The target is the regulatory protein RecX from a Tissierellia bacterium.

Target sequence: MIEKTEWTSKGVKITLQGEEYLIHTKAYLEANVCEGQEVDLDALLLRSGYYYGLEKAEGYLIRGLRTRKQLADYLLARDFVDPLESILDFLEEMGLINDLEYARVYYEQERRHRGSYAIIQRLRQRGVASAVLAKIEMQEDPKDVLEILLKKYSFWEDIDYKEEVKRKNFLLGRGFNHETINKAIKCAKNRKLEDKD

Starting nanobody, numbered sequentially along the chain: QVQLVESGGGLVQPGGSLRLSCVASGFTSTYTTMNWFRQAPGKEREFVAGVSRFSGGTYYADSVKGRFTVSRDDAKNTVYLQMNSLKPEDTGVYYCKRFYAQTYESLWGQGTQVTVSS

Modelled complex:
Amino acid sequence: MIEKTEWTSKGVKITLQGEEYLIHTKAYLEANVCEGQEVDLDALLLRSGYYYGLEKAEGYLIRGLRTRKQLADYLLARDFVDPLESILDFLEEMGLINDLEYARVYYEQERRHRGSYAIIQRLRQRGVASAVLAKIEMQEDPKDVLEILLKKYSFWEDIDYKEEVKRKNFLLGRGFNHETINKAIKCAKNRKLEDKD
Amino acid sequence: QVQLVESGGGLVQPGGSLRLSCVASGFTSTYTTMNWFRQAPGKEREFVAGVSRFSGGTYYADSVKGRFTVSRDDAKNTVYLQMNSLKPEDTGVYYCKRFYAQTYESLWGQGTQVTVSS
């Protein structure tokens, strides 16, 4: 039985069996209860946690795109275990999280700096499932690699075998495939020879 | 007065196992859900494992998935953490935390030390 209620800016405080609970205003109003009435405390706490967790999730989403896993980890760290799946499912249904769209944006932002292998591994680490990644066509562009090479290395004339291997290994470390790397290195060498000015 | 008491910590060799318990005591804890966090020296507290009282679903940090198992016994108001294949990086103080980490409902236990040394 609800012994006492107090309305605050952060929610509705209720007292049950001498213990005080802060209930999200929306959850309290949905329950349609007042002082002197019985309430299903488990259901009320779950629904209250759902609304508070949604508020936390919305604040996190305002600051950028998130994967379902990133949002889950964020909510778990804030102890929103009970309402977790309901919050994630709702946000997915509303289109506020979408792992495919996240992966597409991430790929377009990173493809100029990382090869497809590294991008895939980073997306998997962020919780994007393999089935989702399979829907994204990742084609490495030697022009992106060329831009990296020209920004990092100023001298291309008469580079020896050891220096060429060093430059290839740098790009391999960024996740580019050998074919893309070889095309870009060849282009960088030829561009120096063809440079008019 | 509600208290959370962790137990079961200790010193163990890498590859060993420990089982932690968190018992909630006090008549006001009937509706308490407890989840596991840990803190390594010089690091922030991090979520380890939790079990949803509503759905029964279990959740784990990536670093412990497949090695740790969380469970609960509602009749005893107790949550367990079975830790297998322990690694030195699992060393830290393990805490249980009461559900609803809001200003009014946040409650931490005192913690139990787990040391995995080689």
């Amino acid at each position: 039985m609800i012994e006492k209620t107090e309305w605050t800016s952060k929610g509705v405080k209720i007292t049950l069996q001498g213990e005080e609970y802060l209930i999200h205003t929306k959850a309290y109003l949905e329950a349609n209860v007042c002082e002197g009435q019985e309430v299903d405390l488990d259901a009320l706490l779950l629904r209250s946690g759902y609304y508070y967790g949604l508020e936390k999730a919305e604040g996190y989403l305002i600051r950028g795109l998130r994967t379902r896993k990133q949002l889950a980890d964020y909510l778990l760290a804030r102890d929103f275990v009970d309402p977790l799946e309901s919050i994630l499912d709702f946000l997915e249904e509303m289109g506020l999280i979408n792992d495919l769209e996240y992966a597409r944006v991430y790929y377009e932002q990173e493809r100029r700096h990382r090869g497809s292998y590294a991008i895939i591994q980073r997306l998997r680490q962020r919780g994007v499932a393999s089935a989702v990644l399979a829907k994204i066509e990742m084609q490495e562009d030697p022009k992106d690699v060329l831009e990296i090479l020209l920004k990092k290395y100023s001298f291309w004339e008469d580079i020896d075998y050891k220096e060429e291997v060093k430059r290839k290994n740098f790009l391999l470390g960024r996740g580019f495939n050998h074919e893309t790397i070889n095309k870009a290195i060849k282009c960088a060498k030829n561009r120096k020879l063809e440079d008019k000015d | 007065q509600v208290q959370l008491v962790e137990s079961g910590g200790g010193l163990v060799q890498p590859g060993g196992s420990l089982r932690l318990s968190c018992v909630a005591s006090g008549f006001t804890s009937t509706y308490t859900t407890m989840n596991w966090f840990r803190q390594a020296p010089g690091k922030e507290r991090e979520f380890v494992a939790g079990v949803s009282r509503f759905s029964g679903g279990t959740y784990y940090a990536d670093s412990v998935k497949g090695r740790f198992t969380v469970s609960r016994d509602d009749a005893k108001n107790t949550v367990y953490l079975q830790m297998n294949s322990l690694k030195p990086e699992d060393t830290g103080v393990y805490y249980c935390k009461r559900f609803y980490a809001q200003t009014y409902e946040s409650l931490w236990g005192q913690g139990t030390q787990v040391t995995v040394s080689s």

All structures and binding outcomes here are computed predictions, not measurements.

## Mutant 1

The nanobody receives T30K+T33V+G57R+A101L, spread over all three CDRs. The starting design has no reliable pose, so the old residues have no assignable contacts.

Predicted binding is far stronger, and this mutant becomes the template. K30 forms a salt bridge with target D42, while V33, R57 and L101 only graze target D82, E85 and L45, respectively. Added positive charge plausibly suits this acidic surface, but no single substitution can be credited.

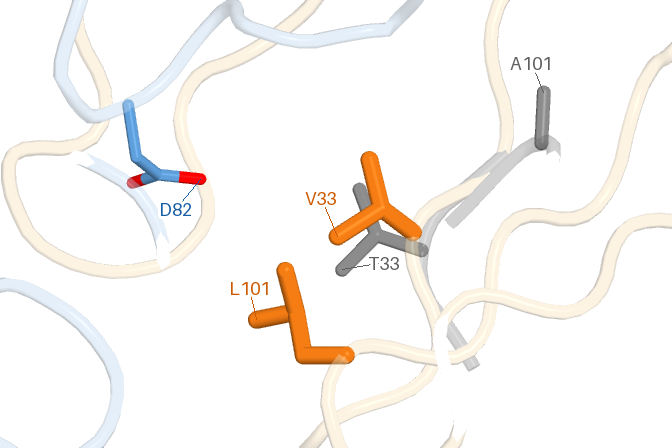
A101L and T33V near target D82, with old side chains gray, new ones orange and target residues blue. Dashes in these pictures mark polar contacts in a single prediction; the text goes by what most predictions agree on, which may be fewer bonds.

## Mutant 2

S52Y+F54Y alters CDR2. S52 hydrogen-bonds to target D82; F54 rests against target D42, L46 and D82, also bonding to D82 through its backbone.

The pair is predicted to weaken binding greatly. Binder Y52 lies against target V81 and D82, and Y54 hydrogen-bonds to target D42, but the loop's hydrogen bonds to D82 vanish. The added bulk probably displaces the loop.

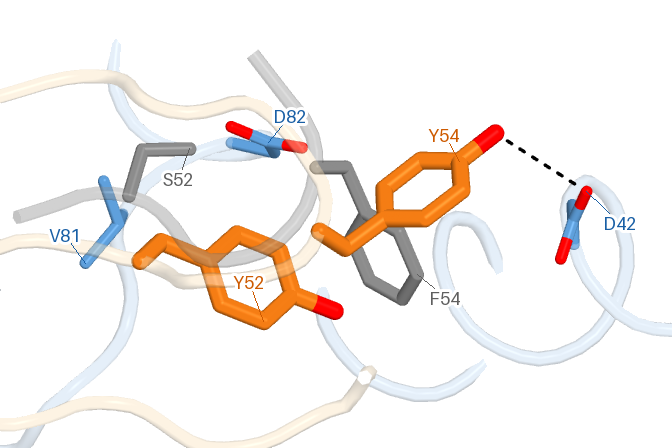
F54Y and S52Y with target D42, V81 and D82.

## Mutant 3

In V33D+R57L, the outgoing residues only brush target D82 and E85, respectively.

This mutant is predicted to bind worse. D33 puts a negative charge beside target D82, and L57 finds no lasting partner. Repulsion and the loss of a positive charge near E85 could both contribute.

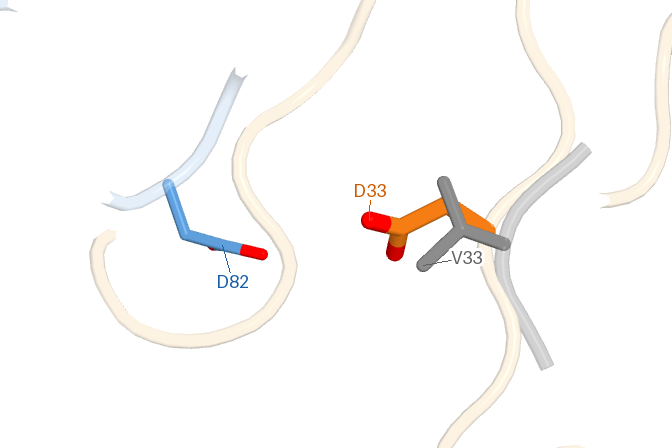
V33D beside target D82.

## Mutant 4

Q102I+Y104Q changes CDR3. Q102 leans on target Y21 and pairs backbone to backbone with L22, in a target strand. Y104 contacts target G49 and Y52, hydrogen-bonding to S48 and the G49 backbone.

Expected affinity drops sharply, and no dependable pose remains. Either substitution could have unsettled the loop.

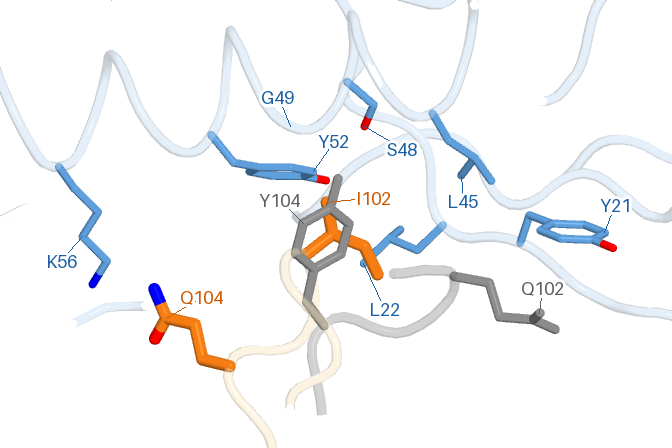
Q102I and Y104Q with target Y21, L22, S48, G49 and Y52.

## Mutant 5

K30R+Y31S falls in CDR1. K30 pairs with target D42, while Y31 nestles against target Y21, L41, D42 and L45 and hydrogen-bonds to D42.

The mutant is predicted to bind much more weakly. R30 keeps the salt bridge, but S31 scarcely reaches target Y21. Losing the ring from this largely hydrophobic patch is the likelier cause.

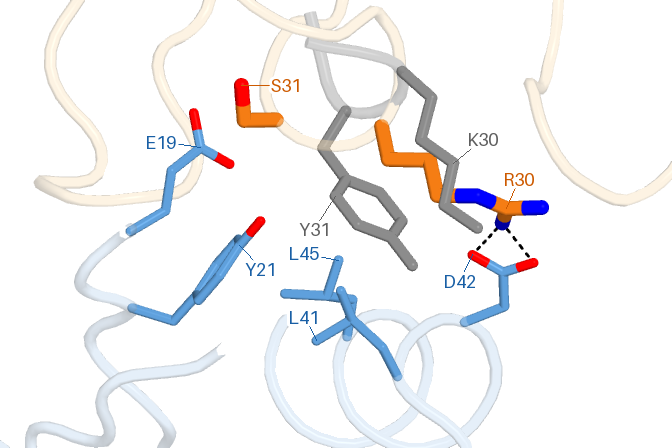
Y31S and K30R with target Y21, L41, D42 and L45.

## Mutant 6

Next comes V33Y+N35V+S52R+Q102L. V33 lightly touches target D82, and N35 target D79 and V81. S52 bonds to target D82, and Q102 lies along the target strand.

Predicted binding is far weaker, with no trustworthy pose. Large side chains at binder positions 33 and 52 may crowd the target loop, though four simultaneous changes obscure the cause.

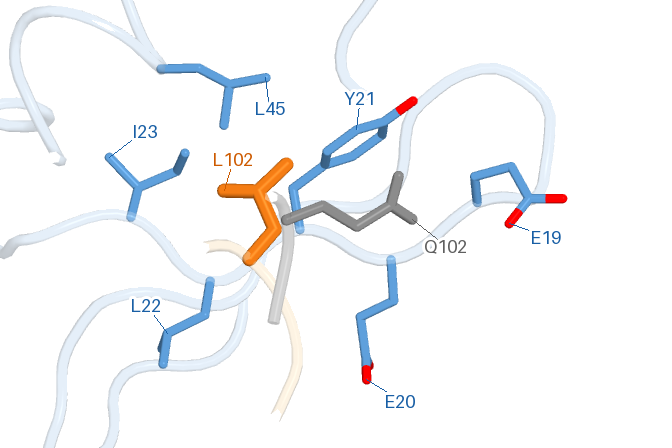
Q102L with target E20, Y21 and L22.

## Mutant 7

Y31W+Y104F exchanges two aromatics. Y31 covers the patch around target L41 and bonds to D42; Y104 bonds to target S48 and G49.

These substitutions are expected to reduce affinity substantially. W31 still covers the patch but hydrogen-bonds to target Y21 instead, and K30 loses its salt bridge. F104 contacts target Y52 and F80 without hydrogen bonds. Retained packing apparently does not make up for the altered polar contacts.

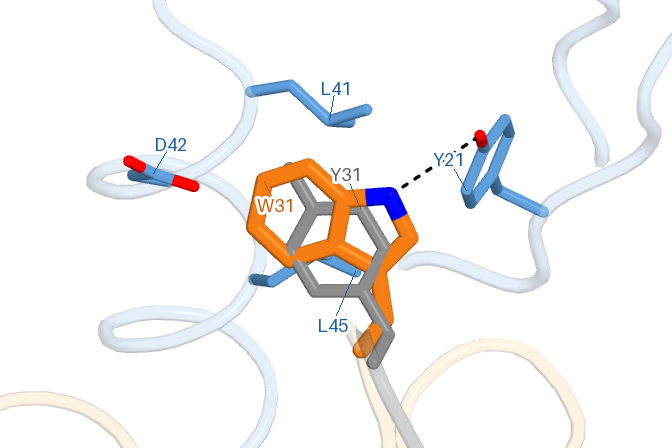
Y31W with target Y21, L41, D42 and L45.

## Mutant 8

K30R+N35S+R57Y+F99L replaces the lysine paired with target D42, two residues that skim target D79, V81 and E85, and the phenylalanine resting on target D79.

The combination is predicted to bind far worse and yields no credible pose. Shrinking both residues near target D79 may matter, but the effects cannot be separated.

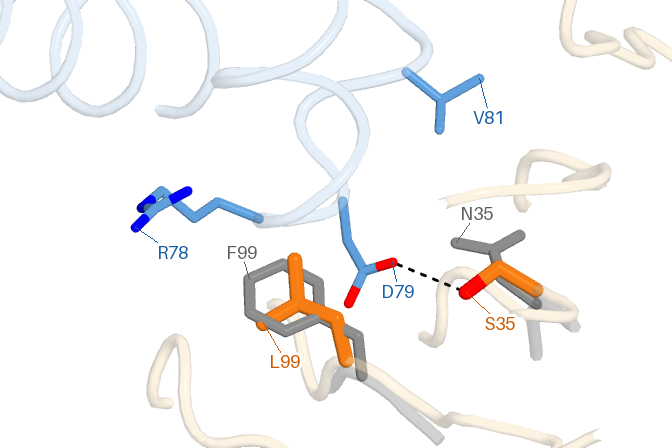
F99L and N35S with target R78, D79 and V81.

## Mutant 9

Y31V+F99N removes two rings, one on the patch around target L41 and one against target D79.

Predicted binding weakens greatly, and the pose becomes uncertain. Valine, like serine earlier, is probably too short to span the patch, although F99N may share responsibility.

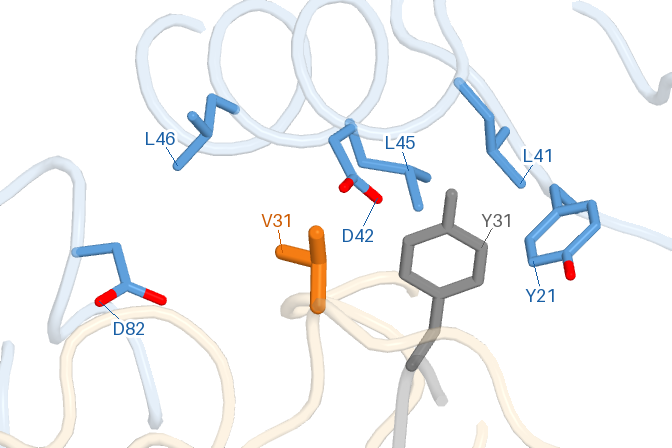
Y31V with target Y21, L41, D42 and L45.

## Mutant 10

F99R+Y104D puts charges in place of the rings touching target D79 and target G49 and Y52.

The change is expected to reduce affinity. R99 rests on target D79 without forming a salt bridge, D104 has no stable contact, and Y31 loses its bond to target D42. Neither charge seems to gain enough to replace the rings.

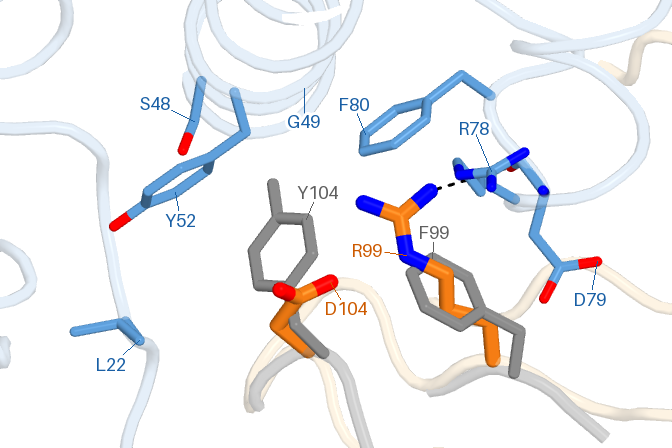
Y104D and F99R with target S48, G49, Y52 and D79.

## Mutant 11

In T58I+Y104Q, T58 has no lasting target contact, whereas Y104 bonds to target S48 and G49 and touches target Y52.

This mutant is predicted to bind more tightly and becomes the template. I58 makes no steady contact, and Q104 lies against target Y52. K30 loses its salt bridge, but V33 now meets target V81, and N35 and S106 hydrogen-bond to target D79. A better fit on that target loop may explain the gain. Tyrosine at 104 is thus dispensable here, which casts suspicion on Q102I in mutant 4.

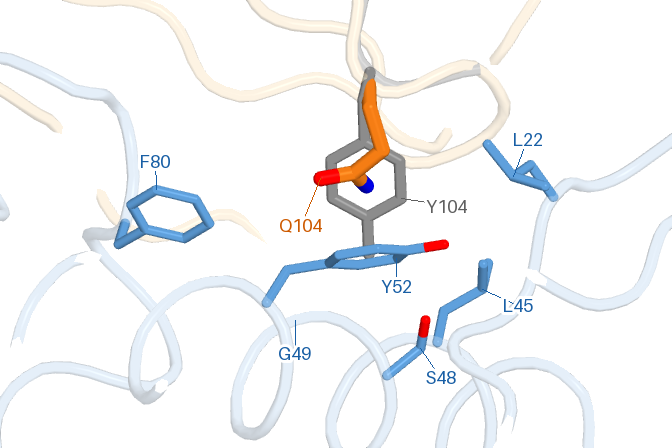
Y104Q with target L22, S48, G49 and Y52.

## Mutant 12

T28A+S52N changes a threonine with no steady contact and the serine bonded to target D82.

Predicted binding is weaker. A28 stays clear of the target, and N52 touches target D82 without hydrogen-bonding. The backbones of R53 and F54 also release D82, although S55 gains a bond to it and K30 regains its salt bridge. Serine's small size likely lets CDR2 close around this aspartate.

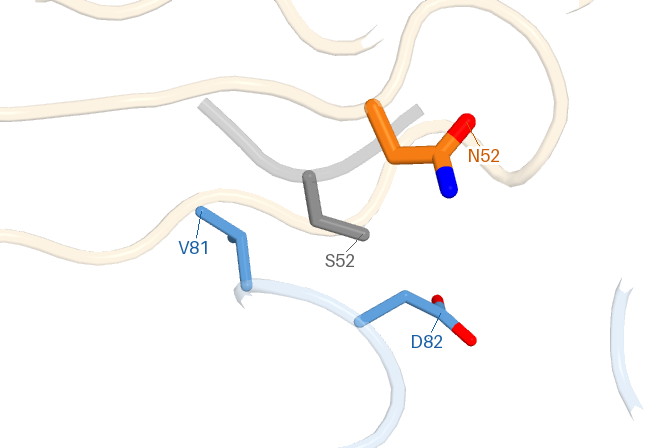
S52N with target V81 and D82.

## Mutant 13

N35L+F54R+Y59W+K97Y alters four contacting residues. N35 hydrogen-bonds to target D79, and K97 forms a salt bridge with it. F54 lies on target D42, L46 and D82, while Y59 covers target L76, V81 and L84 and bonds to E85.

The set is predicted to weaken binding severely, leaving no reliable pose. Removing two polar partners of target D79 is one plausible cause among several.

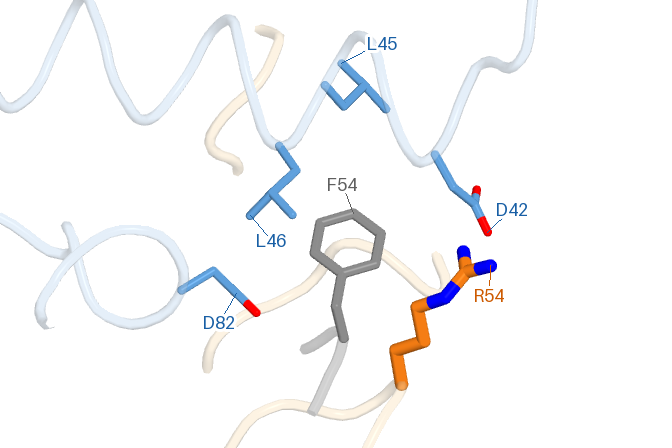
F54R with target D42, L45, L46 and D82.

## Mutant 14

N35F+F99I changes two neighbors of target D79: N35 bonds to it and F99 presses against it.

The mutant is predicted to bind much worse. Both new residues touch target D79, and F35 reaches V81, but the hydrogen bond is gone. So are the CDR2 backbone bonds to target D82 and the R57 salt bridge to E85. Covering a carboxylate with nonpolar groups is probably costly.

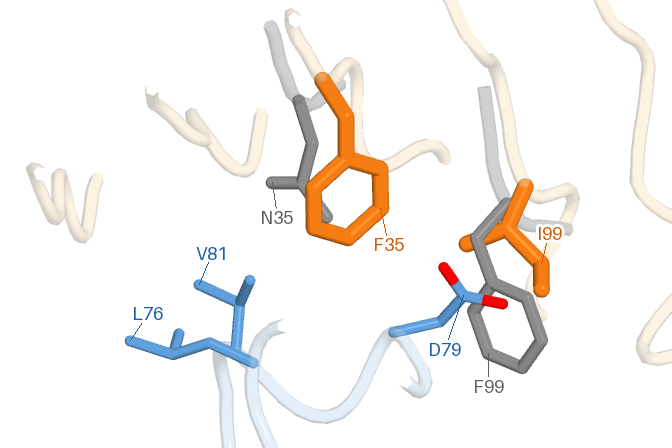
N35F and F99I with target L76, D79 and V81.

## Mutant 15

In S52N+S55R+R57K+Q102L, S52 bonds to target D82, S55 grazes it, and R57 pairs with target E85. Q102 contacts target Y21 and bonds to the backbones of E20 and L22.

Expected affinity falls steeply, and no convincing pose emerges. Leucine cannot offer glutamine's side-chain hydrogen bonding, and CDR2 may be crowded, but neither explanation is isolated.

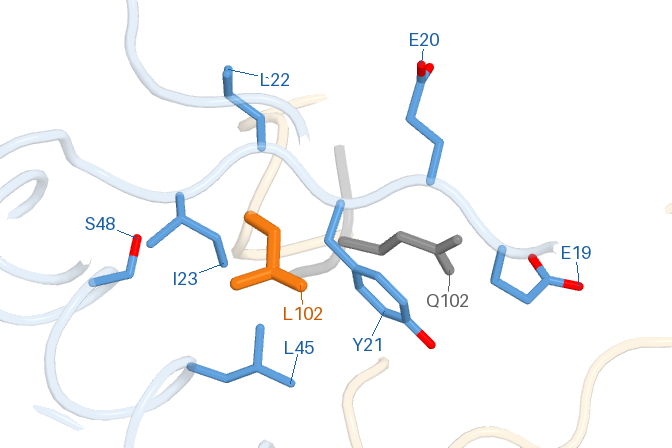
Q102L with target E20, Y21 and L22.

## Mutant 16

Y31F+F99Y removes the hydroxyl from the ring bonded to target D42 and adds one to the ring on target D79.

Predicted binding is much weaker. F31 still touches target Y21, L41 and L45 but loses D42. Y99 gains no hydrogen bond, and Q102 and S106 lose theirs to target E20 and D79. The hydroxyl of Y31 probably matters alongside its ring, though F99Y may also contribute.

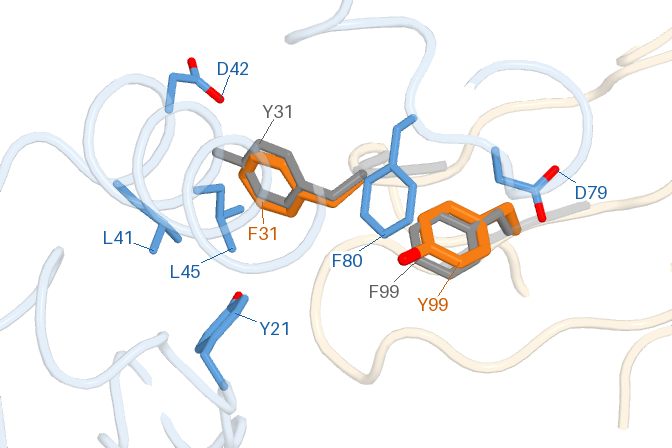
Y31F and F99Y with target Y21, L41, D42, L45 and D79.

## Mutant 17

In M34N+R53K, M34 has no persistent target contact, and R53 bonds to target D82 through its backbone.

The pair is predicted to strengthen binding and is carried forward. Neither new residue contacts the target steadily. K30 regains its salt bridge to target D42, V33 meets target D79, and N35 bonds to the target L76 backbone, while other contacts, including the F54 backbone bond to D82, disappear. The effect seems indirect, and the contacts do not clearly explain it.

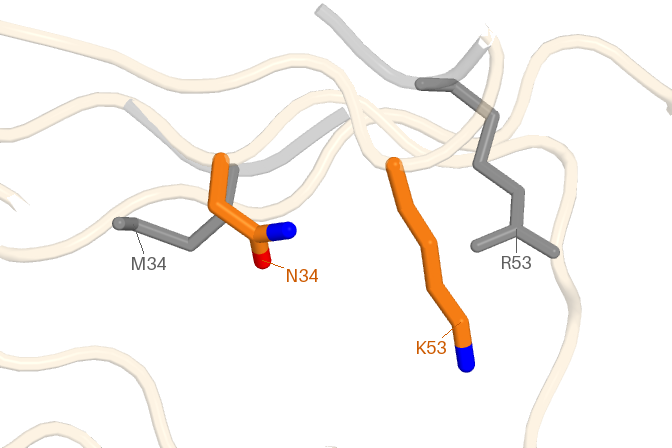
R53K and M34N, with no target residue close enough to be drawn.

## What the predictions favor

Mutant 17 is the best design overall, predicted to bind far better than the start. It carries T30K+T33V+M34N+R53K+G57R+T58I+A101L+Y104Q.

Final sequence: QVQLVESGGGLVQPGGSLRLSCVASGFTSKYTVNNWFRQAPGKEREFVAGVSKFSGRIYYADSVKGRFTVSRDDAKNTVYLQMNSLKPEDTGVYYCKRFYLQTQESLWGQGTQVTVSS

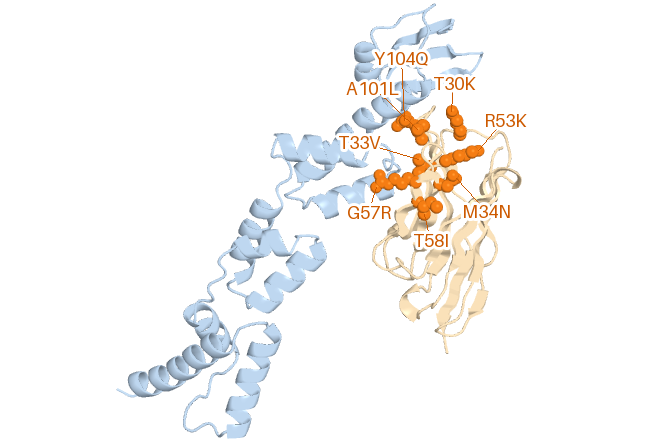
The whole final complex, with the target pale blue, the binder pale orange and side chains that differ from the start as orange spheres.

The predictions favor a binder that answers the target's acidic residues with positive charges and hydrogen-bond donors. Binder K30 pairs with target D42, K97 with D79, and R57 with E85. N35 bonds to target D79, and the small serines S52 and S55 bond to D82.

Aromatic rings supply much of the packing: binder Y31 on target L41 and L45, with a hydrogen bond to D42; F54 on target L46; Y59 on target L76 and V81; and F99 on target D79. Compact V33 fits against target D79 and V81. Glutamine at binder position 102 holds the target strand from E20 to L22, while another at 104 suffices against target L22 and Y52. From the framework, F37 and F47 meet target A77, and D62 pairs with target K69.

The predictions argue against negative charge near target D82, larger residues at binder position 52, nonpolar replacements for binder N35 or Q102, and exchanging binder Y31 or F99, even for another aromatic. Since every mutant combines substitutions, these preferences remain inferences.